# Side-chain replacements in a nanobody against a PhiE125 gp8 family phage protein

Target, a PhiE125 gp8 family phage protein from Sphingomonadales (possibly one domain of it): MQRAIVTPADMAGAALSELKSWLAITTTRDDPGLLTLLQAALDMCEAFTGLMPLVAECTEVLAPAPTWQVLRTRPVQAIRSLARRDPAGAWRDLPAAEYAVDLLADGGGRVRVPERTGNGALRVAFTAGLAAEWASLPATLRHGIVRLAADQYEQRGTITARTAPPACVVALWQPWRRMRLA

Starting nanobody (VHH): QVQLVESGGGLVQAGDSLRLSCAASGRGFIFLVMGWFRQALGKEREFVAVITGIAGFTYYTDSVKGRFTISRDNAKNTVYLQMNSLKPEDTAVYYCARIRVLLLGKPITEKDADYWGQGTQVTVSS

Computed backbone of the complex, before any changes:
Amino acid sequence: MQRAIVTPADMAGAALSELKSWLAITTTRDDPGLLTLLQAALDMCEAFTGLMPLVAECTEVLAPAPTWQVLRTRPVQAIRSLARRDPAGAWRDLPAAEYAVDLLADGGGRVRVPERTGNGALRVAFTAGLAAEWASLPATLRHGIVRLAADQYEQRGTITARTAPPACVVALWQPWRRMRLA
Amino acid sequence: QVQLVESGGGLVQAGDSLRLSCAASGRGFIFLVMGWFRQALGKEREFVAVITGIAGFTYYTDSVKGRFTISRDNAKNTVYLQMNSLKPEDTAVYYCARIRVLLLGKPITEKDADYWGQGTQVTVSS
Repeated sequence: MQRAIVTPADMAGAALSELKSWLAITTTRDDPGLLTLLQAALDMCEAFTGLMPLVAECTEVLAPAPTWQVLRTRPVQAIRSLARRDPAGAWRDLPAAEYAVDLLADGGGRVRVPERTGNGALRVAFTAGLAAEWASLPATLRHGIVRLAADQYEQRGTITARTAPPACVVALWQPWRRMRLA
Repeated sequence: QVQLVESGGGLVQAGDSLRLSCAASGRGFIFLVMGWFRQALGKEREFVAVITGIAGFTYYTDSVKGRFTISRDNAKNTVYLQMNSLKPEDTAVYYCARIRVLLLGKPITEKDADYWGQGTQVTVSS
């Protein structure tokens, strides 16, 4: 199963400015490194919460099974299209009448394509994420992302690296984990 | 299981504004795709507007674009339909619904929803 982000979130605006304000940085010298840390913190937030923080256009490649298959990315905002891989390796769009889609109450999405439409892998194109822009992201998620990036920046010269988010970040993100279970 | 209750309907004059509300109960409101449909006397129930979960993307049927605005208040588990510049052809029973199927580029129909409110009447006189 493969997920690709077709249009990644732009962290160079408000998110970068917020991180620099936290670190009291007024120059642009470290901007490339800070952006890398922000992207890593976004990825960690998704790994921890199970929710993609910022809206992106995504694809996922699914097995050629005729059963309902759940997308790994949450929350799904809308499904755009499905394609099937033909024998020559090209992706061919399926007519909307040839598949079913379902948006789940936990924010997930699932698709089903009957076996009669072929036996190649499926590619689902969809939009997913909690917030369309940084400013709209819930504050506890924003604060955790900025704090994690700042912590990594301040630790970039140390001998040991952390393998889990700091306790203060976990406290900010933990309630979002529980919403999946509710 | 989601329960939906509409309110805010009534009798208004052409050109007036009206705001409909839909209170949702149940878990996971922030992830639900919510919409409004309407049914005029003797006609099929038609799509009006939809708003996606917490990200809040909106889509409208052509006849209401620029006049109607769908919004949501996730703290109150409520969806709104602000209807401006009302016309007699907007007269209908308006239904709040949870949209189960949202496929971009495809018309939304009542078959795409799985939970419905009881409806609220909107009457626009000339």

The site is made largely of target strands and loops. The binder's CDR3 forms backbone hydrogen bonds with target Ile79 and Leu103, both in strands. CDR2 lies across target Gln77 and the loop around Leu130, while CDR1 reaches target Leu51, Pro75, Ala105 to Gly107, and Met179. Numbering is sequential along each chain and follows no antibody scheme.

All structures and outcomes here are computational predictions, untested by experiment. Each candidate makes one replacement in the running best and is compared with it.

## The CDR3 backbone pairing and CDR2

Candidate 1 carries p.Arg100His in CDR3, where the arginine forms a salt bridge with target Asp102 and a backbone hydrogen bond with target Leu103. The replacement is predicted to be beneficial and enters the running best. Histidine keeps the backbone bond and hydrogen-bonds to Asp102, while binder Val33 loses contact with target Leu103. A shorter, less flexible side chain may satisfy the carboxylate at a lower cost in conformational freedom.

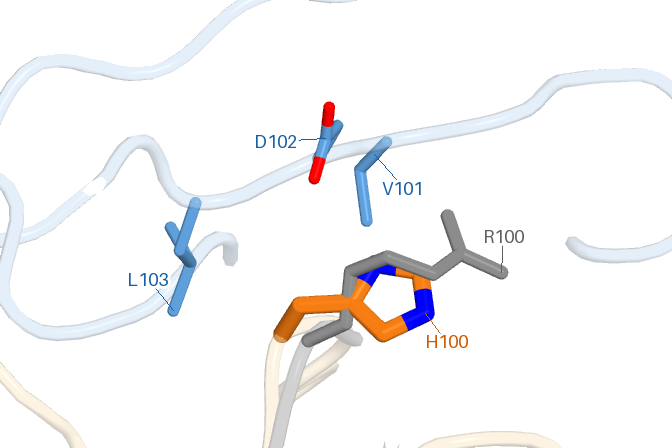
Replacement p.Arg100His, with the old side chain in gray, the new one in orange, and target Val101, Asp102 and Leu103 in blue. These views use one predicted model apiece and draw its polar contacts as dashes; the text counts only contacts that most of the models share.

Candidate 2 introduces p.Phe57Leu in CDR2, whose ring rests against target Val55, Gln77 and Ala132. It is computed to be unfavorable, so phenylalanine stays. Leucine only grazes target Gln77, Thr127 and Ala132, although binder Thr52 gains packing against Gln77. The broad aromatic face probably covers this patch more fully than leucine can.

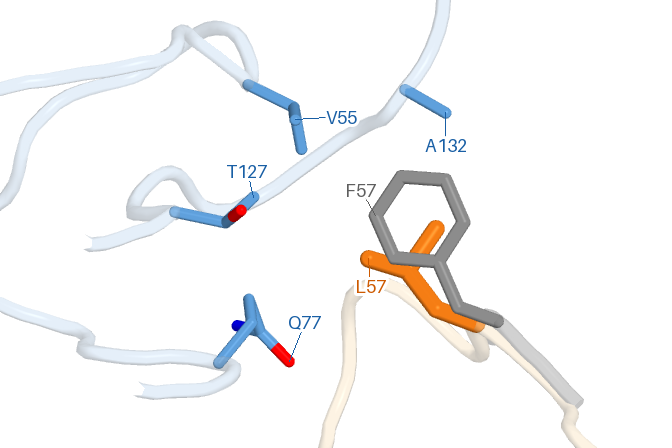
Replacement p.Phe57Leu beside target Val55, Gln77, Thr127 and Ala132.

In candidate 3, p.Ile54Met alters a CDR2 residue that contacts target Leu130 and Pro138. The computed effect is favorable, and methionine is carried forward. It touches the same two residues, while binder Lys106 loses contact with target Ala96. The contacts do not explain the gain, though an unbranched, flexible chain may fit this nonpolar surface more comfortably.

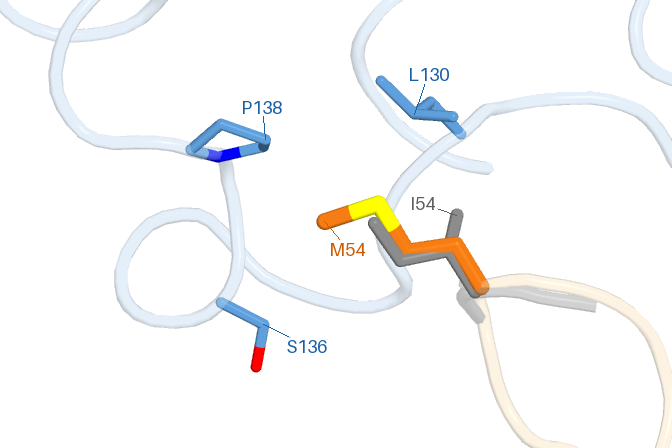
Replacement p.Ile54Met with target Leu130, Ser136 and Pro138.

## CDR3 side chains and the CDR2 turn

Candidate 4 makes p.Arg98Tyr in CDR3, where arginine hydrogen-bonds to the backbone of target Leu103. This is predicted to be deleterious and is discarded. Tyrosine finds no stable partner, and new contacts from binder Leu32 to target Ala105 and binder Lys106 to target Ala96 do not compensate. A rigid ring may be a poor substitute for arginine's reach and charge near the target backbone.

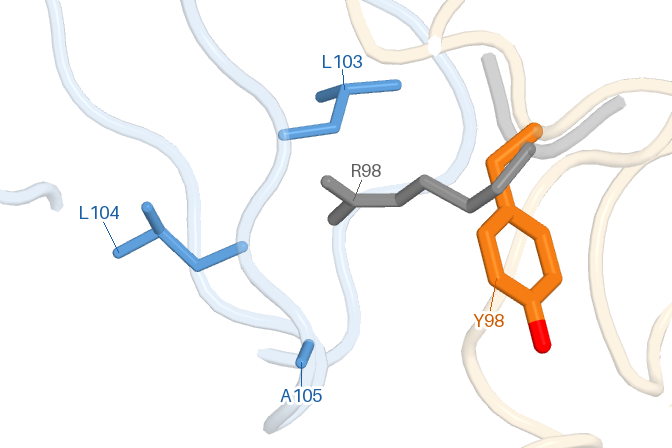
Replacement p.Arg98Tyr near target Leu103, Leu104 and Ala105.

Binder Leu103, also in CDR3, lies against target Ile79 and Tyr99, and candidate 5 changes it by p.Leu103Ala. The result is computed to be unfavorable, leaving the running best unchanged. Alanine contacts only target Val101; elsewhere, binder Phe57 gains target Thr127 and binder Lys106 regains target Ala96. A single methyl group likely leaves this hydrophobic patch underfilled.

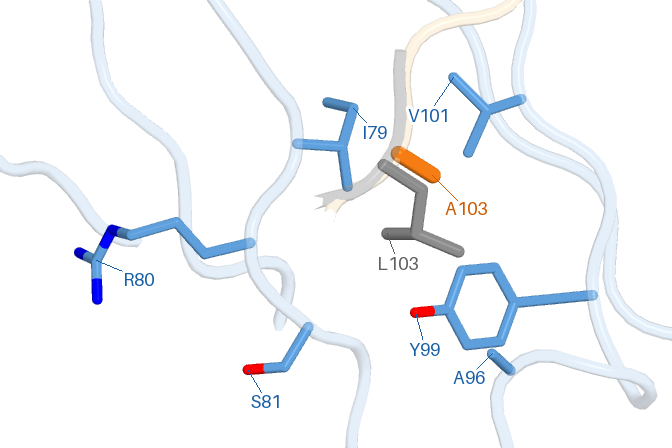
Replacement p.Leu103Ala among target Ile79, Arg80, Ser81, Ala96, Tyr99 and Val101.

Candidate 6 carries p.Leu104Val at the next CDR3 position, where leucine touches target Ala78 and Arg80 and pairs with the backbone of target Ile79. The replacement is predicted to be neutral and is not retained. Valine keeps the backbone bond and the Arg80 contact but gives up Ala78, while binder Arg27 gains target Ala182. The lost packing appears to matter little.

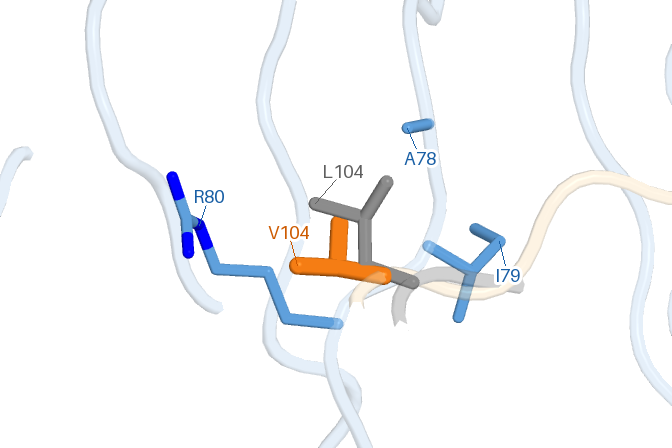
Replacement p.Leu104Val alongside target Ala78, Ile79 and Arg80.

In candidate 7, p.Ala55Tyr changes a CDR2 alanine that sits against target Gln77 and shares a backbone hydrogen bond with target Leu130. Predicted to be deleterious, it is dropped. Tyrosine keeps the bond but trades Gln77 for target Ala131, Ser136 and Pro138. Binder Leu32 and Met54 gain target Ala105 and Trp176, respectively, and binder Leu103 loses target Tyr99. The bulky ring may disturb a close fit at Gln77 that the added contacts cannot replace.

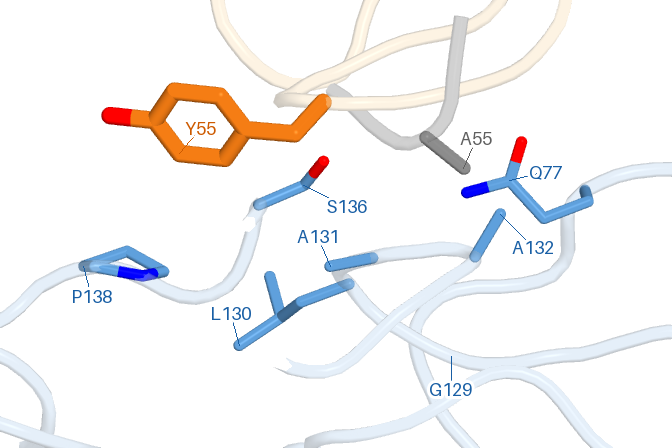
Replacement p.Ala55Tyr with target Gln77, Gly129 to Ala132, Ser136 and Pro138.

Candidate 8, p.Leu104Ala, returns to the CDR3 leucine that lies along target Ala78, Ile79 and Arg80. The computed result is essentially unchanged, and leucine stays. Even alanine preserves the backbone bond to Ile79 and contact with Arg80, suggesting that this position works mainly through its main chain.

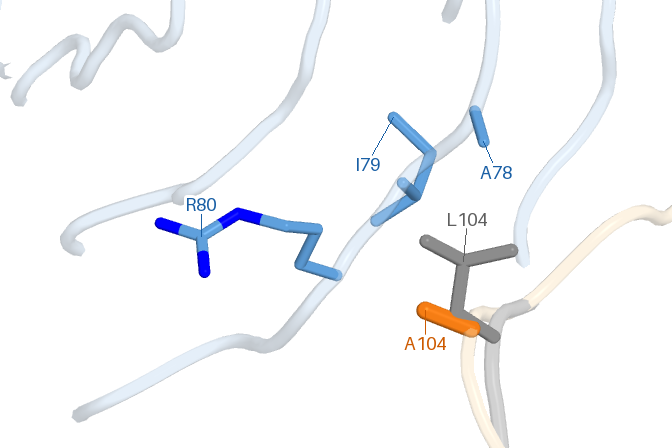
Replacement p.Leu104Ala beside target Ala78, Ile79 and Arg80.

Candidate 9 introduces p.Val101His in CDR3, where the binder's valine only brushes the target's own Val101. It is computed to be unfavorable and is set aside. Histidine makes fuller contact with that target valine, so contact alone does not explain the result. Partly burying a polar ring against a nonpolar side chain may cost more than the packing returns.

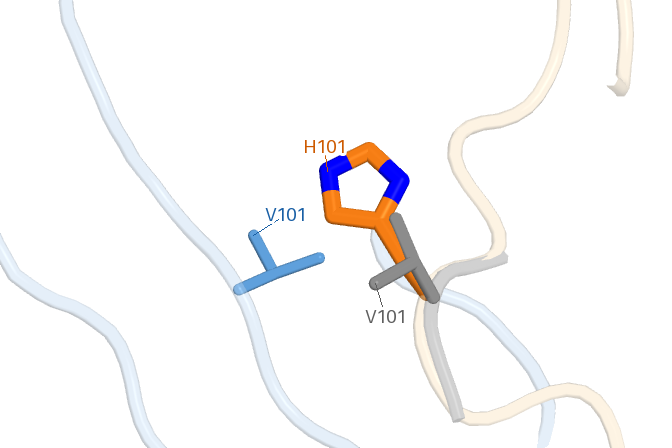
Replacement p.Val101His in the binder, with target Val101.

## Contacts around target Ala105, Gln77 and Ala96

In candidate 10, p.Leu32Tyr replaces a CDR1 leucine in marginal contact with target Ala105. The predicted effect is neutral, so the running best stands. Tyrosine settles against Ala105, while binder Arg98 loses its hydrogen bond to target Leu103. The two changes may offset each other, or that bond may be only part of what arginine contributes.

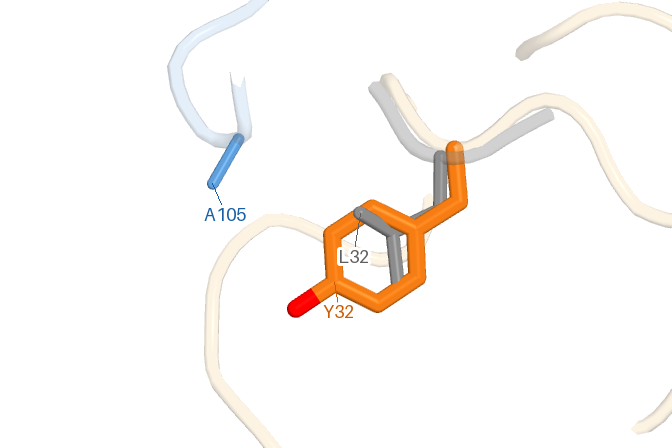
Replacement p.Leu32Tyr next to target Ala105.

Candidate 11 makes p.Thr52His in CDR2, where threonine hydrogen-bonds to target Gln77. It is computed to make no appreciable difference and is not kept. Histidine both bonds to Gln77 and leans against it, while binder Leu103 loses target Tyr99. Either polar side chain seems able to satisfy the glutamine.

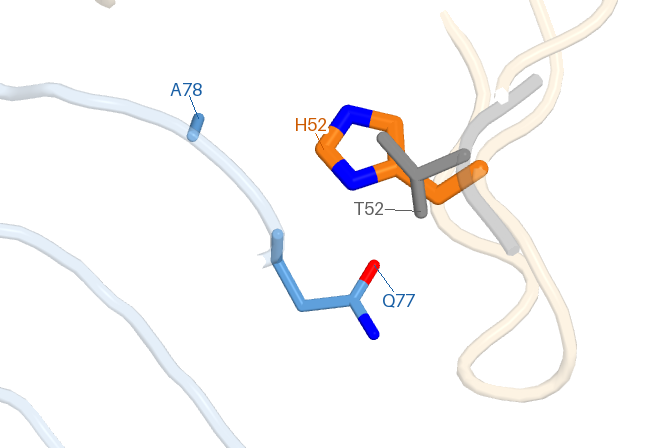
Replacement p.Thr52His with target Gln77 and Ala78.

Candidate 12 carries p.Lys106Ser, at a CDR3 lysine with no persistent target contact in the running best. The replacement is predicted to be neutral, and lysine remains. Serine just reaches target Ala96. Neither length nor positive charge appears important at this peripheral position.

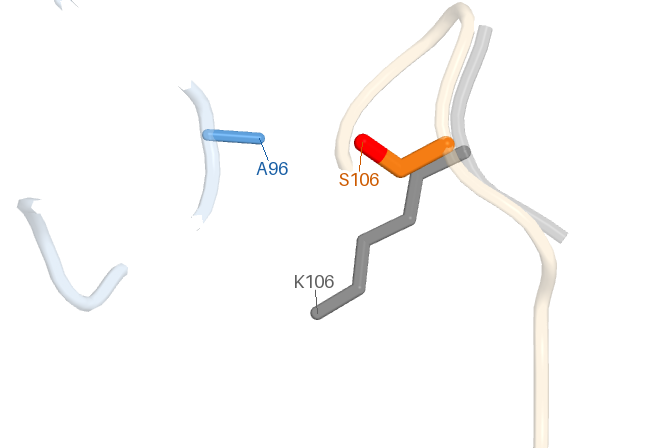
Replacement p.Lys106Ser near target Ala96.

With p.Arg98Phe, candidate 13 revisits the CDR3 arginine that bonds to the backbone of target Leu103. The computed outcome is unfavorable, and arginine is retained. Phenylalanine only skims that leucine, although binder Val33 regains contact with it and binder Leu32 gains target Ala105. Both aromatic replacements fare worse, which suggests that a flexible, charged hydrogen-bond donor suits this position better than a ring.

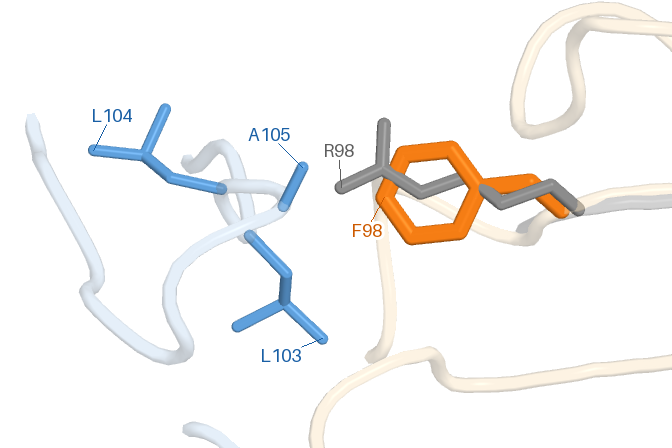
Replacement p.Arg98Phe beside target Leu103, Leu104 and Ala105.

## The CDR3 leucines and the CDR1 edge

Candidate 14 introduces p.Leu104Arg, where the binder's leucine contacts target Ala78 and Arg80 and bonds to the Ile79 backbone. It is predicted to be neutral and is not carried forward. Arginine keeps the backbone bond and lies against target Arg80 despite their like charges. Tolerance of valine, alanine and arginine supports a role chiefly for the main chain.

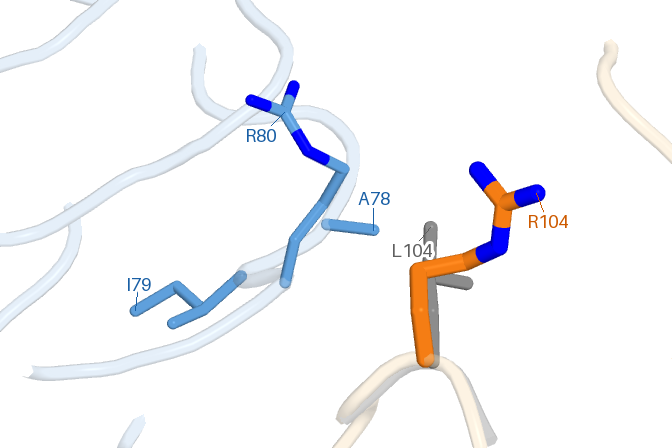
Replacement p.Leu104Arg with target Ala78, Ile79 and Arg80.

In candidate 15, p.Leu103Ile changes the branching of the CDR3 side chain that contacts target Ile79 and Tyr99. This is predicted to be beneficial, and the candidate becomes the running best. Isoleucine keeps Tyr99, leaves Ile79, and engages target Ala96 and Val101. Alanine also reached target Val101 but fared worse, so the advantage probably comes from keeping hydrophobic bulk in a better-fitting shape.

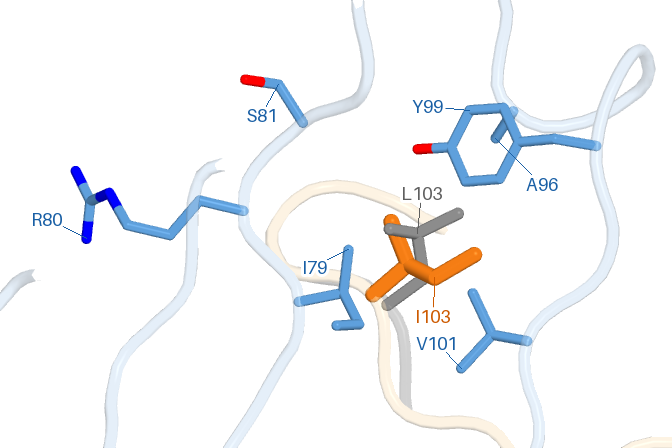
Replacement p.Leu103Ile among target Ile79, Arg80, Ser81, Ala96, Tyr99 and Val101.

Candidate 16 makes p.Leu32Lys at the CDR1 leucine that lightly touches target Ala105. The computed effect is negligible, and leucine stays. Lysine holds no lasting target contact and may simply face solvent. Together with the tyrosine result, this suggests that little depends on this side chain.

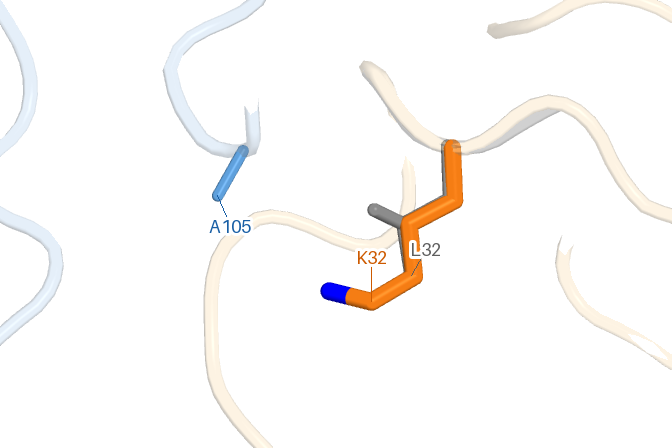
Replacement p.Leu32Lys near target Ala105.

## The interface as a whole

The overall best is candidate 15, carrying p.Ile54Met + p.Arg100His + p.Leu103Ile. It is computed to be far more favorable than the starting nanobody, and its interface is predicted with confidence.

Final sequence: QVQLVESGGGLVQAGDSLRLSCAASGRGFIFLVMGWFRQALGKEREFVAVITGMAGFTYYTDSVKGRFTISRDNAKNTVYLQMNSLKPEDTAVYYCARIHVLILGKPITEKDADYWGQGTQVTVSS

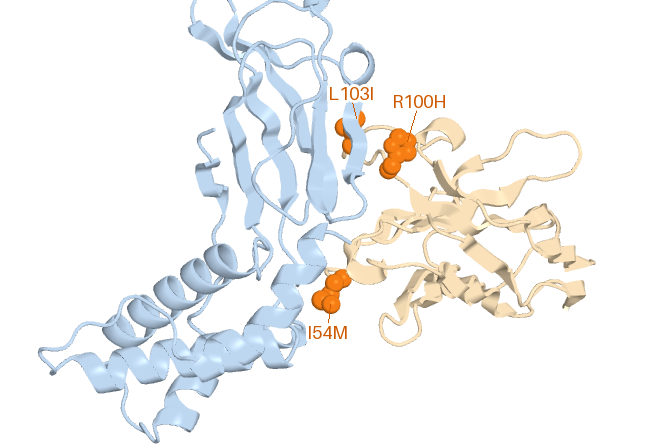
The final complex, with the target in pale blue, the binder in pale orange, and side chains that differ from the start as orange spheres.

The predictions favor a binder that pairs with the target's backbone: binder residue 100 with target Leu103, binder residues 102 and 104 with target Ile79, and binder residue 55 with target Leu130. Within CDR3, they prefer arginine at 98, histidine at 100 facing target Asp102, valine over histidine at 101, and isoleucine at 103 against target Ala96, Tyr99 and Val101.

In CDR2, they favor flexible, nonpolar methionine at 54, small alanine at 55 and aromatic phenylalanine at 57, with either threonine or histidine at 52 bonding to target Gln77. In CDR1, binder Ile30 covers target Trp176 and Met179, and binder Phe31 spans target Leu51, Pro75, Asp106, Gly107 and Met179, although no candidate tests either position.

Binder positions 32, 104 and 106 accept the replacements tried without gain. The predictions argue against aromatic rings at 98, a bulky residue at 55, and smaller side chains at 57 or 103, even when such changes add contacts elsewhere.